# Minibinder variants against a Desulfurococcus DUF123 protein

A tryptophan in a loop near the C-terminus marked the site on this target, a DUF123 domain-containing protein from Desulfurococcus. Beside it lay an exposed strand edge, paired with the third strand of a 69-residue minibinder, and a hydrophobic patch formed by helices and strands.

Target sequence: MRPVERSQRCSLIGLGEYVKSCYVLALEIPEGMVVEAVAGGRRLRLGPAVYFYIGSARGPCGVPCRVARHLAAVKAVRWHVDALTTNPVVVKHGFFMVRDTGGDCEAAVSRLLRGVLEPVKGFGCSDKPGDVSHLYACSGGVSECLPLVYSLLEDGGFNPIWVQAWMPWDA

Starting binder: MEFIKLVNGKTFEPTTDKEFLKRVVKDALADFKITFENGEIVVFLVTENGVVIVIGPKEEDVIEELKKL

Modelled complex:
């Protein structure tokens, strides 16, 4: 189930607050699959689940451009999450954009997810010892996990927007 | 149907520049969508150099318009 289909019209005034902010990328390792990844010099073994990766992008093009890079099938591996997004087993569902609050949104979003989802300890935050992880696992499947994370972000005051990958040329 | 480009990483401005839009469609690295309850759609066309938003009444209308470019 998609987390939100709203009855309201899209407003360009609101979207500007989401462009340079944090995002939560939704990735899935299907049942029966395992992905091995190297993060921070450690070998990790990730089983079936829906994974939520927390990042931020404040460069010229912001979150849409950063996520577009994450979804690219062929790229040089540069971030911990690249080991997942370049693996053909991993399903890339889309991402949440969150409203920019001006603070350390990565840490704030991590705290919201950490209370409910299982952290992949140390992933994506080796240079931030205060953070537990930037990758969180949800075992309930996409139809349960996406609404759950949407609700966590909404309750946290982040006013999330679910944005899905769109492949009109392949359909 | 509206085509709206991201300017200076902060604001979205309407555009009717057909040559620019043809380049964006050709060069897009990824496309994203937000679907609203009434079927209205917002599509992001993302390139290395910018983002264009397409607002349309429904998905098939946006697809048909993009194919004309």
């Amino acid at each position: 189930m998609r987390p939100v289909e709203r009855s309201q019209r899209c407003s360009l005034i609101g979207l500007g607050e989401y462009v340079k902010s944090c995002y939560v990328l939704a990735l899935e390792i299907p049942e029966g699959m395992v992905v091995e990844a190297v993060a921070g010099g450690r070998r990790l073994r990730l089983g079936p689940a829906v994974y939520f990766y927390i990042g931020s992008a404040r460069g010229p093009c912001g979150v849409p451009c950063r996520v577009a890079r994450h979804l690219a099938a062929v790229k040089a591996v540069r971030w911990h999450v690249d080991a997942l997004t370049t693996n053909p087993v991993v399903v890339k569902h889309g991402f949440f954009m969150v409203r920019d609050t001006g603070g350390d949104c990565e840490a704030a979003v991590s705290r919201l997810l950490r209370g409910v989802l299982e952290p992949v300890k140390g992933f994506g935050c080796s240079d931030k010892p205060g953070d537990v992880s930037h990758l969180y696992a949800c075992s309930g499947g996409v139809s349960e996990c996406l609404p759950l994370v949407y609700s966590l972000l909404e309750d946290g005051g982040f006013n999330p927007i679910w944005v899905q990958a769109w492949m009109p040329w392949d359909a | 149907m509206e085509f709206i480009k991201l300017v200076n990483g902060k604001t979205f401005e309407p555009t009717t520049d057909k040559e620019f839009l043809k380049r964006v469609v050709k060069d897009a690295l990824a496309d994203f969508k937000i679907t609203f309850e009434n079927g209205e759609i917002v599509v992001f066309l993302v390139t290395e150099n910018g983002v264009v938003i397409v607002i349309g009444p429904k998905e098939e209308d946006v697809i048909e318009e993009l194919k004309k470019l």

All structures and outcomes here were predicted by a model, and none was measured. Each binder mutant was made from the current lead, initially the starting design, and compared with it.

## Helix 2 and the sheet

The first mutant combined E59D and K67Q in helix 2, where E59 had hydrogen-bonded to that tryptophan, target W166, and K67 had rested on target W169. It came out far behind in the prediction. The model could not place it reliably, perhaps because shorter side chains covered the two rings poorly.

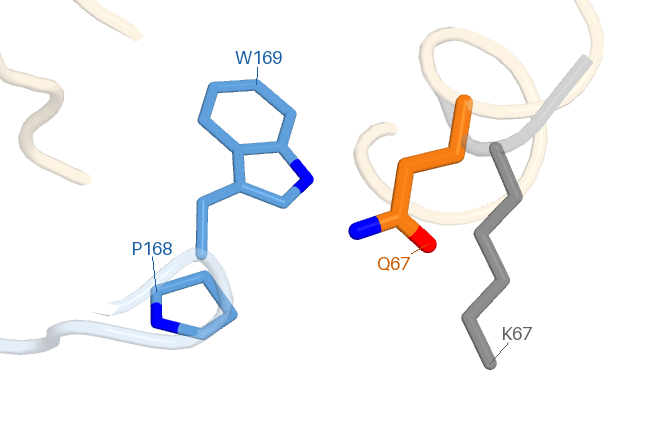
K67Q near target P168 and W169, with the old side chain gray, the new one orange and target residues blue. Dashes in these pictures mark polar contacts in a single prediction; the text follows the consensus of the predictions, so the two can differ.

I34W and F44W enlarged two residues that lay against target V163, with I34 also reaching I161. This mutant was much less likely to bind, by the model. No dependable pose emerged, and the two indoles may have been too bulky.

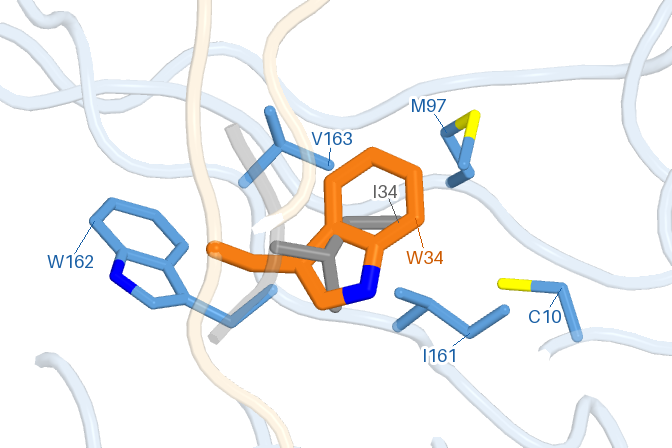
I34W with target C10, M97, I161, W162 and V163.

E37F and I53G replaced a loop residue with no lasting target contact and a strand residue that grazed target L15. The pair underperformed in silico. Its placement was uncertain, though glycine could have destabilized the binder's sheet.

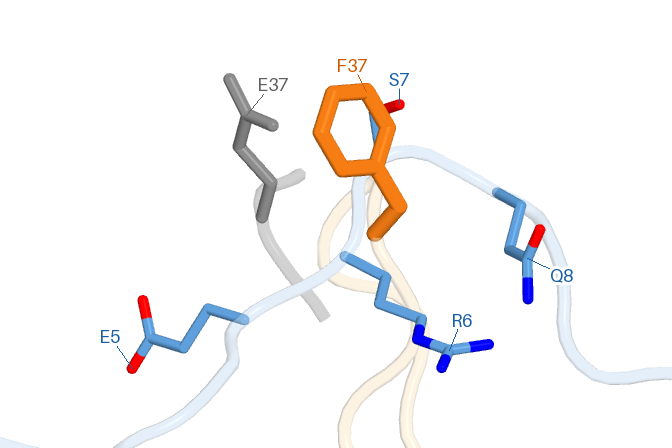
E37F, overlaid on the earlier design's pose, beside target E5, R6, S7 and Q8.

## Strand 3 and the flanking loops

D31I and F36D both fell in strand 3. D31 had paired with the backbone of target W166 and hydrogen-bonded to W169, while F36 had leaned on target Q8. Far superior by the score, this mutant became the current lead. I31 kept the backbone bond and lay against target W166, P168 and W169, whereas D36 made no stable contact. A hydrophobic side chain plausibly suited those rings better than a carboxylate, although neither mutation was tested alone.

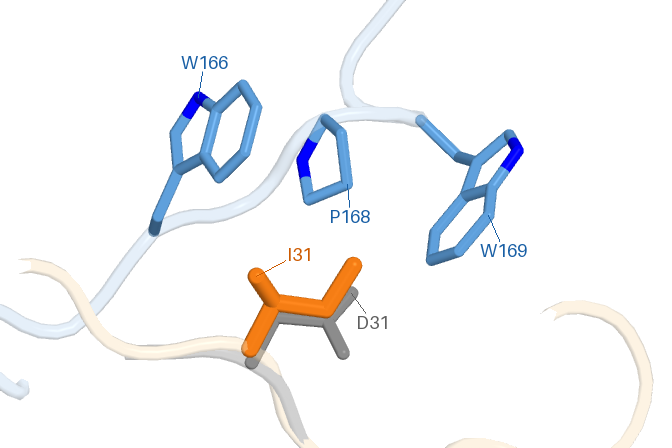
D31I among target W166, P168 and W169.

G9W and V25I altered a loop glycine, whose backbone bonded to target P60, and a valine just within reach of target W169. The model put this mutant far behind. W9 touched target V19, C61 and P64, and I25 met W169, but the loop lost its hydrogen bonds to target P60 and K20. The turn may have needed glycine's flexibility more than added contact.

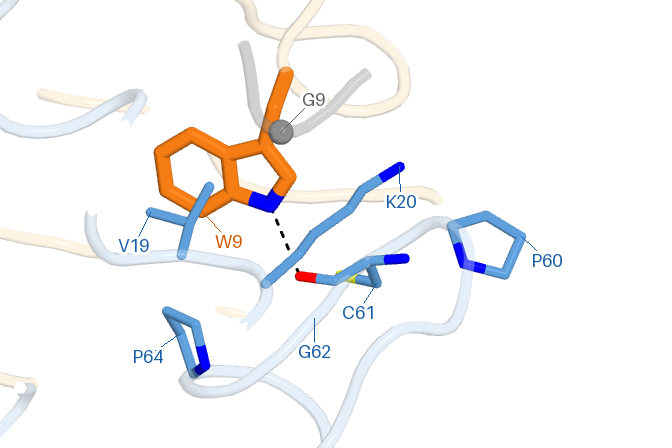
G9W with target V19, K20, P60, C61 and P64.

G9D changed the same glycine, and F12L removed a ring lying on target L12 and G16. Together they were expected to hurt. D9 formed a salt bridge with target K20, but binder N8 lost its backbone bond to that lysine, and the new leucine only skimmed the target helix. Either an altered turn or thinner packing could have been responsible.

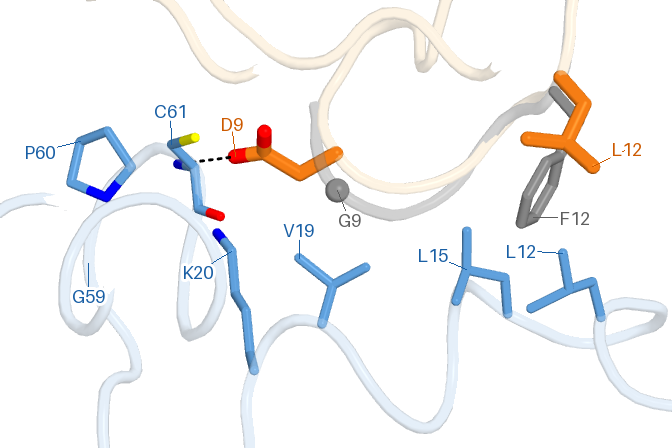
G9D and F12L near target L12, L15, V19, K20 and C61.

N38D and E59D changed a loop residue without a steady partner and a glutamate that now only brushed target W166. The mutant underperformed badly in silico. Neither aspartate held a target contact, and the binder's loop bonds to target K20 and P60 disappeared. E59D had now featured in two large setbacks, which cast suspicion on it without isolating it.

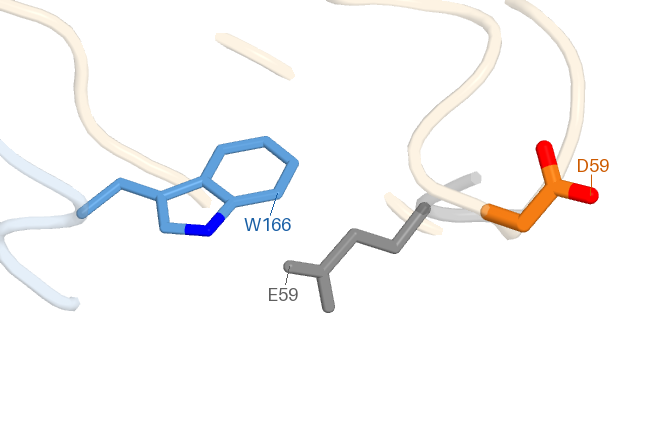
E59D beside target W166.

F32W and D36T changed a phenylalanine enclosed by target P64, V67, A68, L71, F95, V163 and A165, and an aspartate with no regular contact. By the model, binding became much less likely. W32 kept those neighbours and T36 grazed target Q8 and C10, but binder F44 and I55 lost hold of target M97 and L12, respectively. The larger ring may have propped the sheet away.

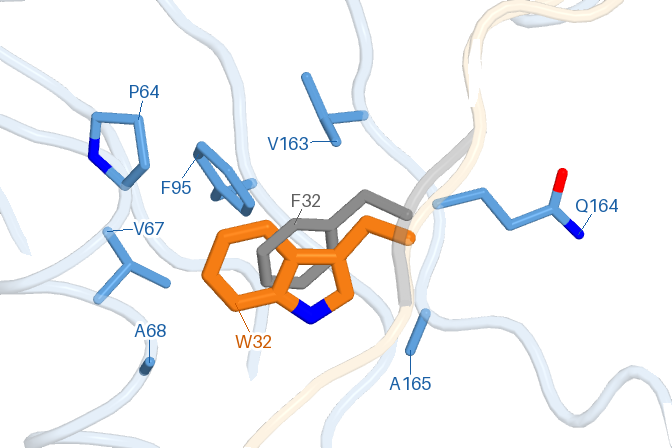
F32W among target P64, V67, A68, F95 and V163.

## The rim and the paired strands

I4K and G50E put charges where I4 had touched target L12 and G50 had bordered target C61. This mutant came out ahead in the prediction and was carried forward. K4 had no steady partner and E50 only skimmed target C61 and C65. Elsewhere, binder L6 gained target C61 and F12 gained V19, while the loop bonds to target K20 and P60 vanished, so those bonds were apparently dispensable. The contacts did not clearly explain the gain.

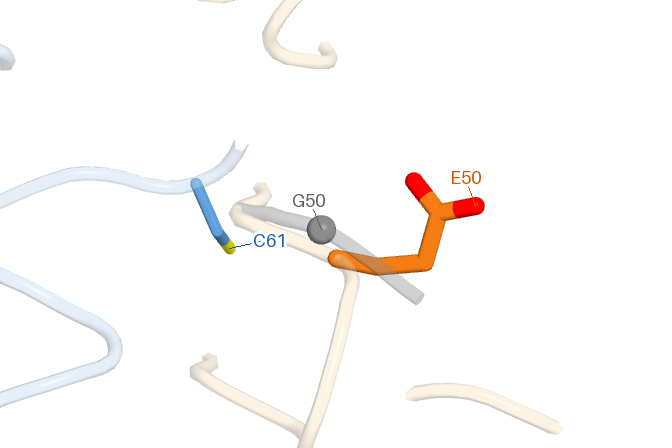
G50E beside target C61.

K33N and D36L followed. K33 had paired with the backbone of target Q164 and stretched across W166, while D36 lay at the fringe of target Q8 and R9. The result was inferior by the score. L36 reached target C10 and L12, but N33 lost the lysine's contacts and merely brushed V163. Asparagine, short and a poor strand former, probably weakened the pairing.

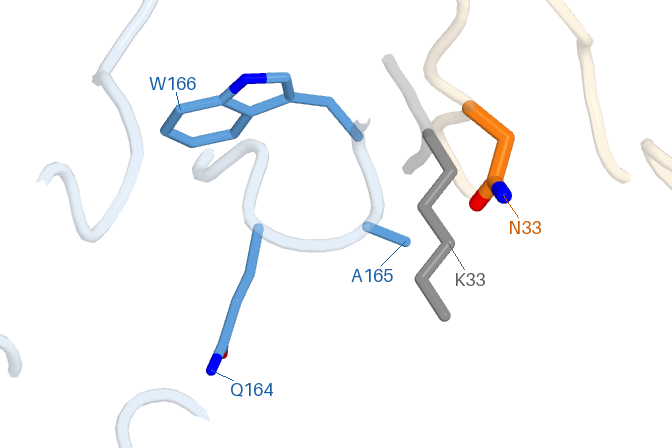
K33N with target Q164, A165 and W166.

D36L was also tried with I34T, which changed a residue seated on target I161 and V163. This combination outperformed the current lead in silico and replaced it. T34 kept both contacts and hydrogen-bonded to the backbone of target W162, while L36 had no lasting contact. Credit could not be divided, but the result pointed to K33N as the previous mutant's liability.

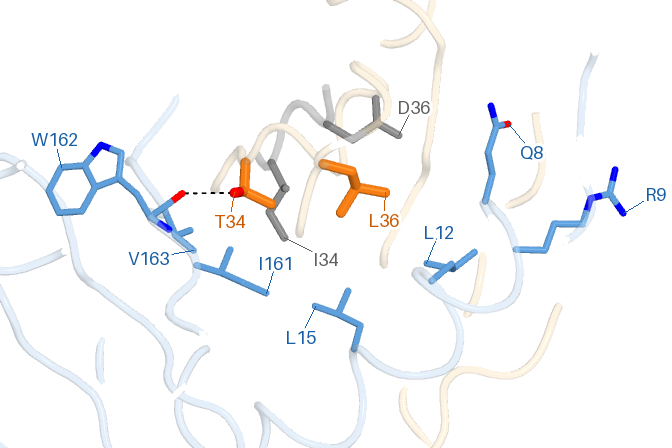
I34T and D36L near target Q8, R9, L12, I161, W162 and V163.

V25K changed a residue resting on target W169, and T34I removed the hydroxyl bonded to target W162. The prediction hardly moved, and the current lead stayed. K25 still lay on W169, and I34 on target I161 and V163, suggesting that the threonine's hydrogen bond was not essential.

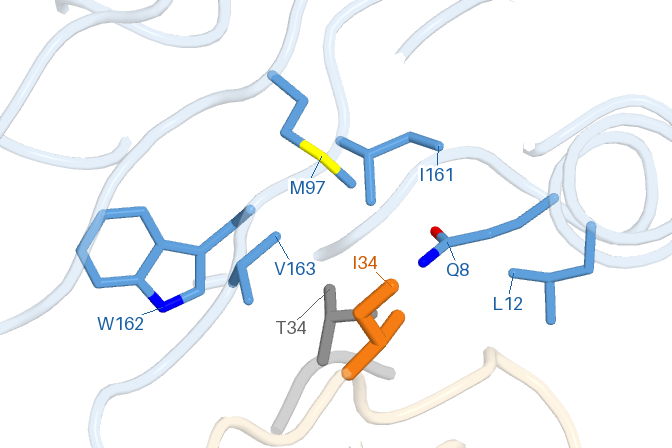
T34I with target M97, I161, W162 and V163.

## The hydrophobic face and its edges

V46I and N49D altered a valine against target P64, C65 and A68 and a loop residue just touching target C61. The mutant was about level by the score and was not kept. Both positions retained their contacts, so an extra methyl group and a peripheral charge seemed tolerable.

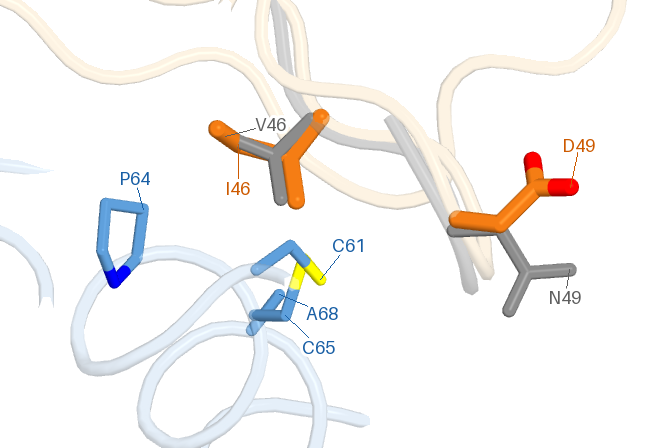
V46I and N49D with target C61, P64, C65 and A68.

L6R and L29F replaced one leucine lying on target V19 and C61 and another grazing target A68. The model rated this mutant less likely to bind. F29 settled on A68, while R6 moved to target P60, bonding to its backbone close to the positive K20. Repulsion and lost hydrophobic contact may have outweighed the additions.

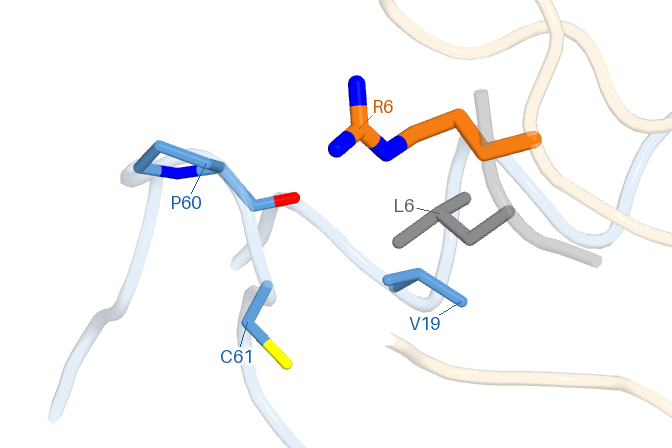
L6R near target V19, P60 and C61.

T34I again removed the bond to target W162, this time alongside F44L, at a ring lightly touching target L15, M97 and V163. The pair was expected neither to help nor to hurt, and was set aside. I34 contacted target C10, I161 and V163, and L44 had no steady partner, so the ring at 44 probably contributed little.

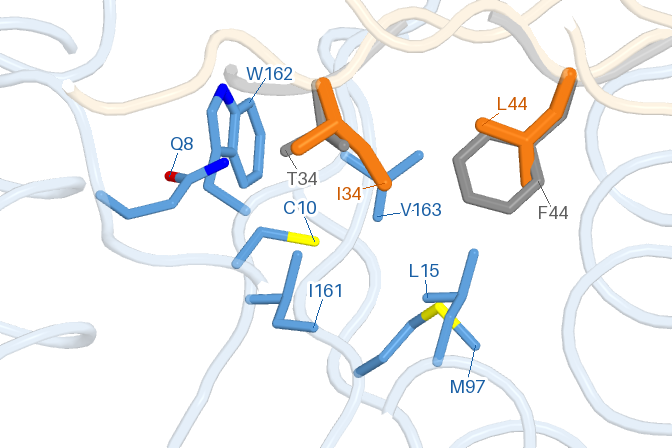
T34I and F44L with target C10, L15, M97, I161 and V163.

K10L and V46F changed a lysine skimming target G16 and the valine on target P64, C65 and A68. This mutant was far inferior by the score. L10 met target K20 and F46 reached F95, but the binder shifted, pulling its A30 off target A68 and its F32 off P64. A space that accepted isoleucine was probably too tight for phenylalanine.

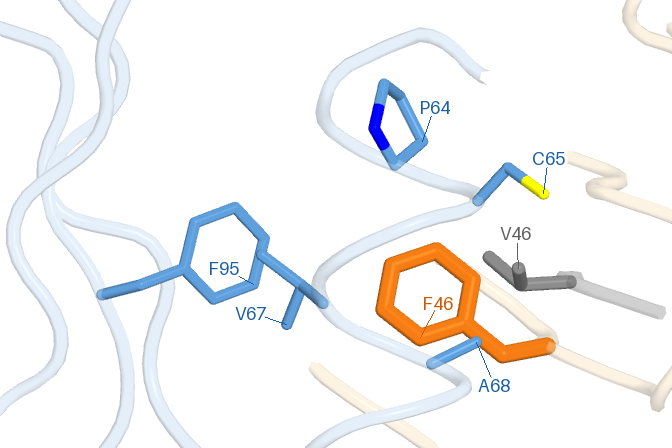
V46F among target P64, C65, V67, A68 and F95.

N8D and N38E made two loop residues acidic, one of which had brushed target K20 and the other Q8. The mutant roughly tied in silico and was not adopted. D8 stayed at the margin of target K20 and P60, and E38 made no stable contact, consistent with minor roles for both.

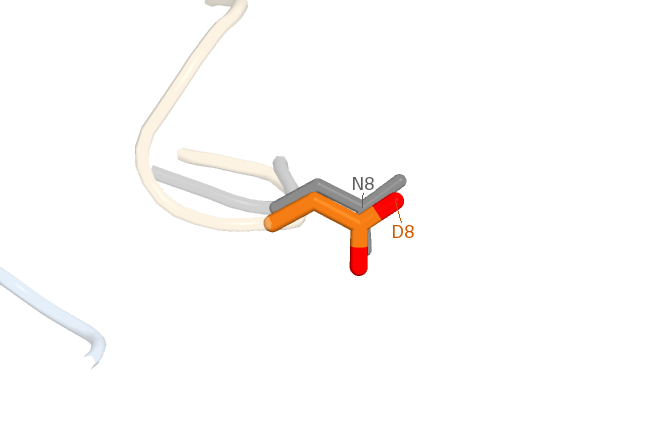
N8D, with no target residue near enough to be drawn.

## The whole interface

The best design overall carried I4K, D31I, I34T, F36L and G50E. It came out far ahead of the start in the prediction, with a confidently modelled interface.

Final binder: MEFKKLVNGKTFEPTTDKEFLKRVVKDALAIFKTTLENGEIVVFLVTENEVVIVIGPKEEDVIEELKKL

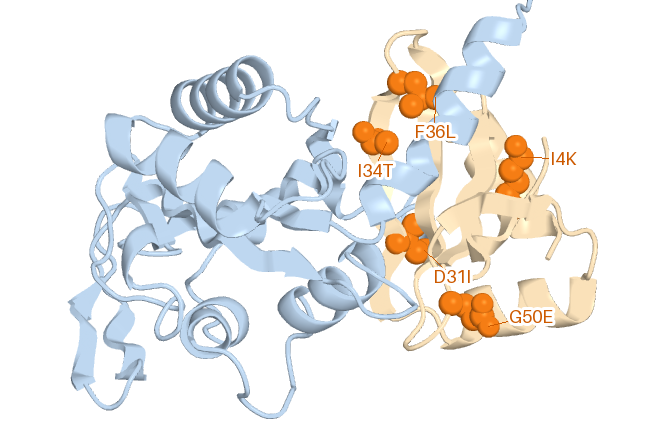
The final complex, with the target pale blue, the binder pale orange and side chains that differ from the start as orange spheres.

The predictions favored a binder whose strand 3 paired with the backbone of target Q164 and W166. Along that strand, they preferred hydrophobic I31 against target P168 and W169, F32 in the pocket around target A68, F95 and V163, long K33 across W166, and a β-branched threonine or isoleucine at 34. Support came from valine or isoleucine at binder position 46, hydrophobic L6 and F12 near target V19, and helix 2 residues E59, V62, I63 and L66 over target W166, P168 and W169.

The predictions disfavored mutants with tryptophan at binder position 32 or at 34 and 44, phenylalanine at 46, shorter side chains at 33 or 59, arginine at 6, glycine at 53, or a replacement for G9. Because mutations came in pairs, each of these single-position preferences remained an inference.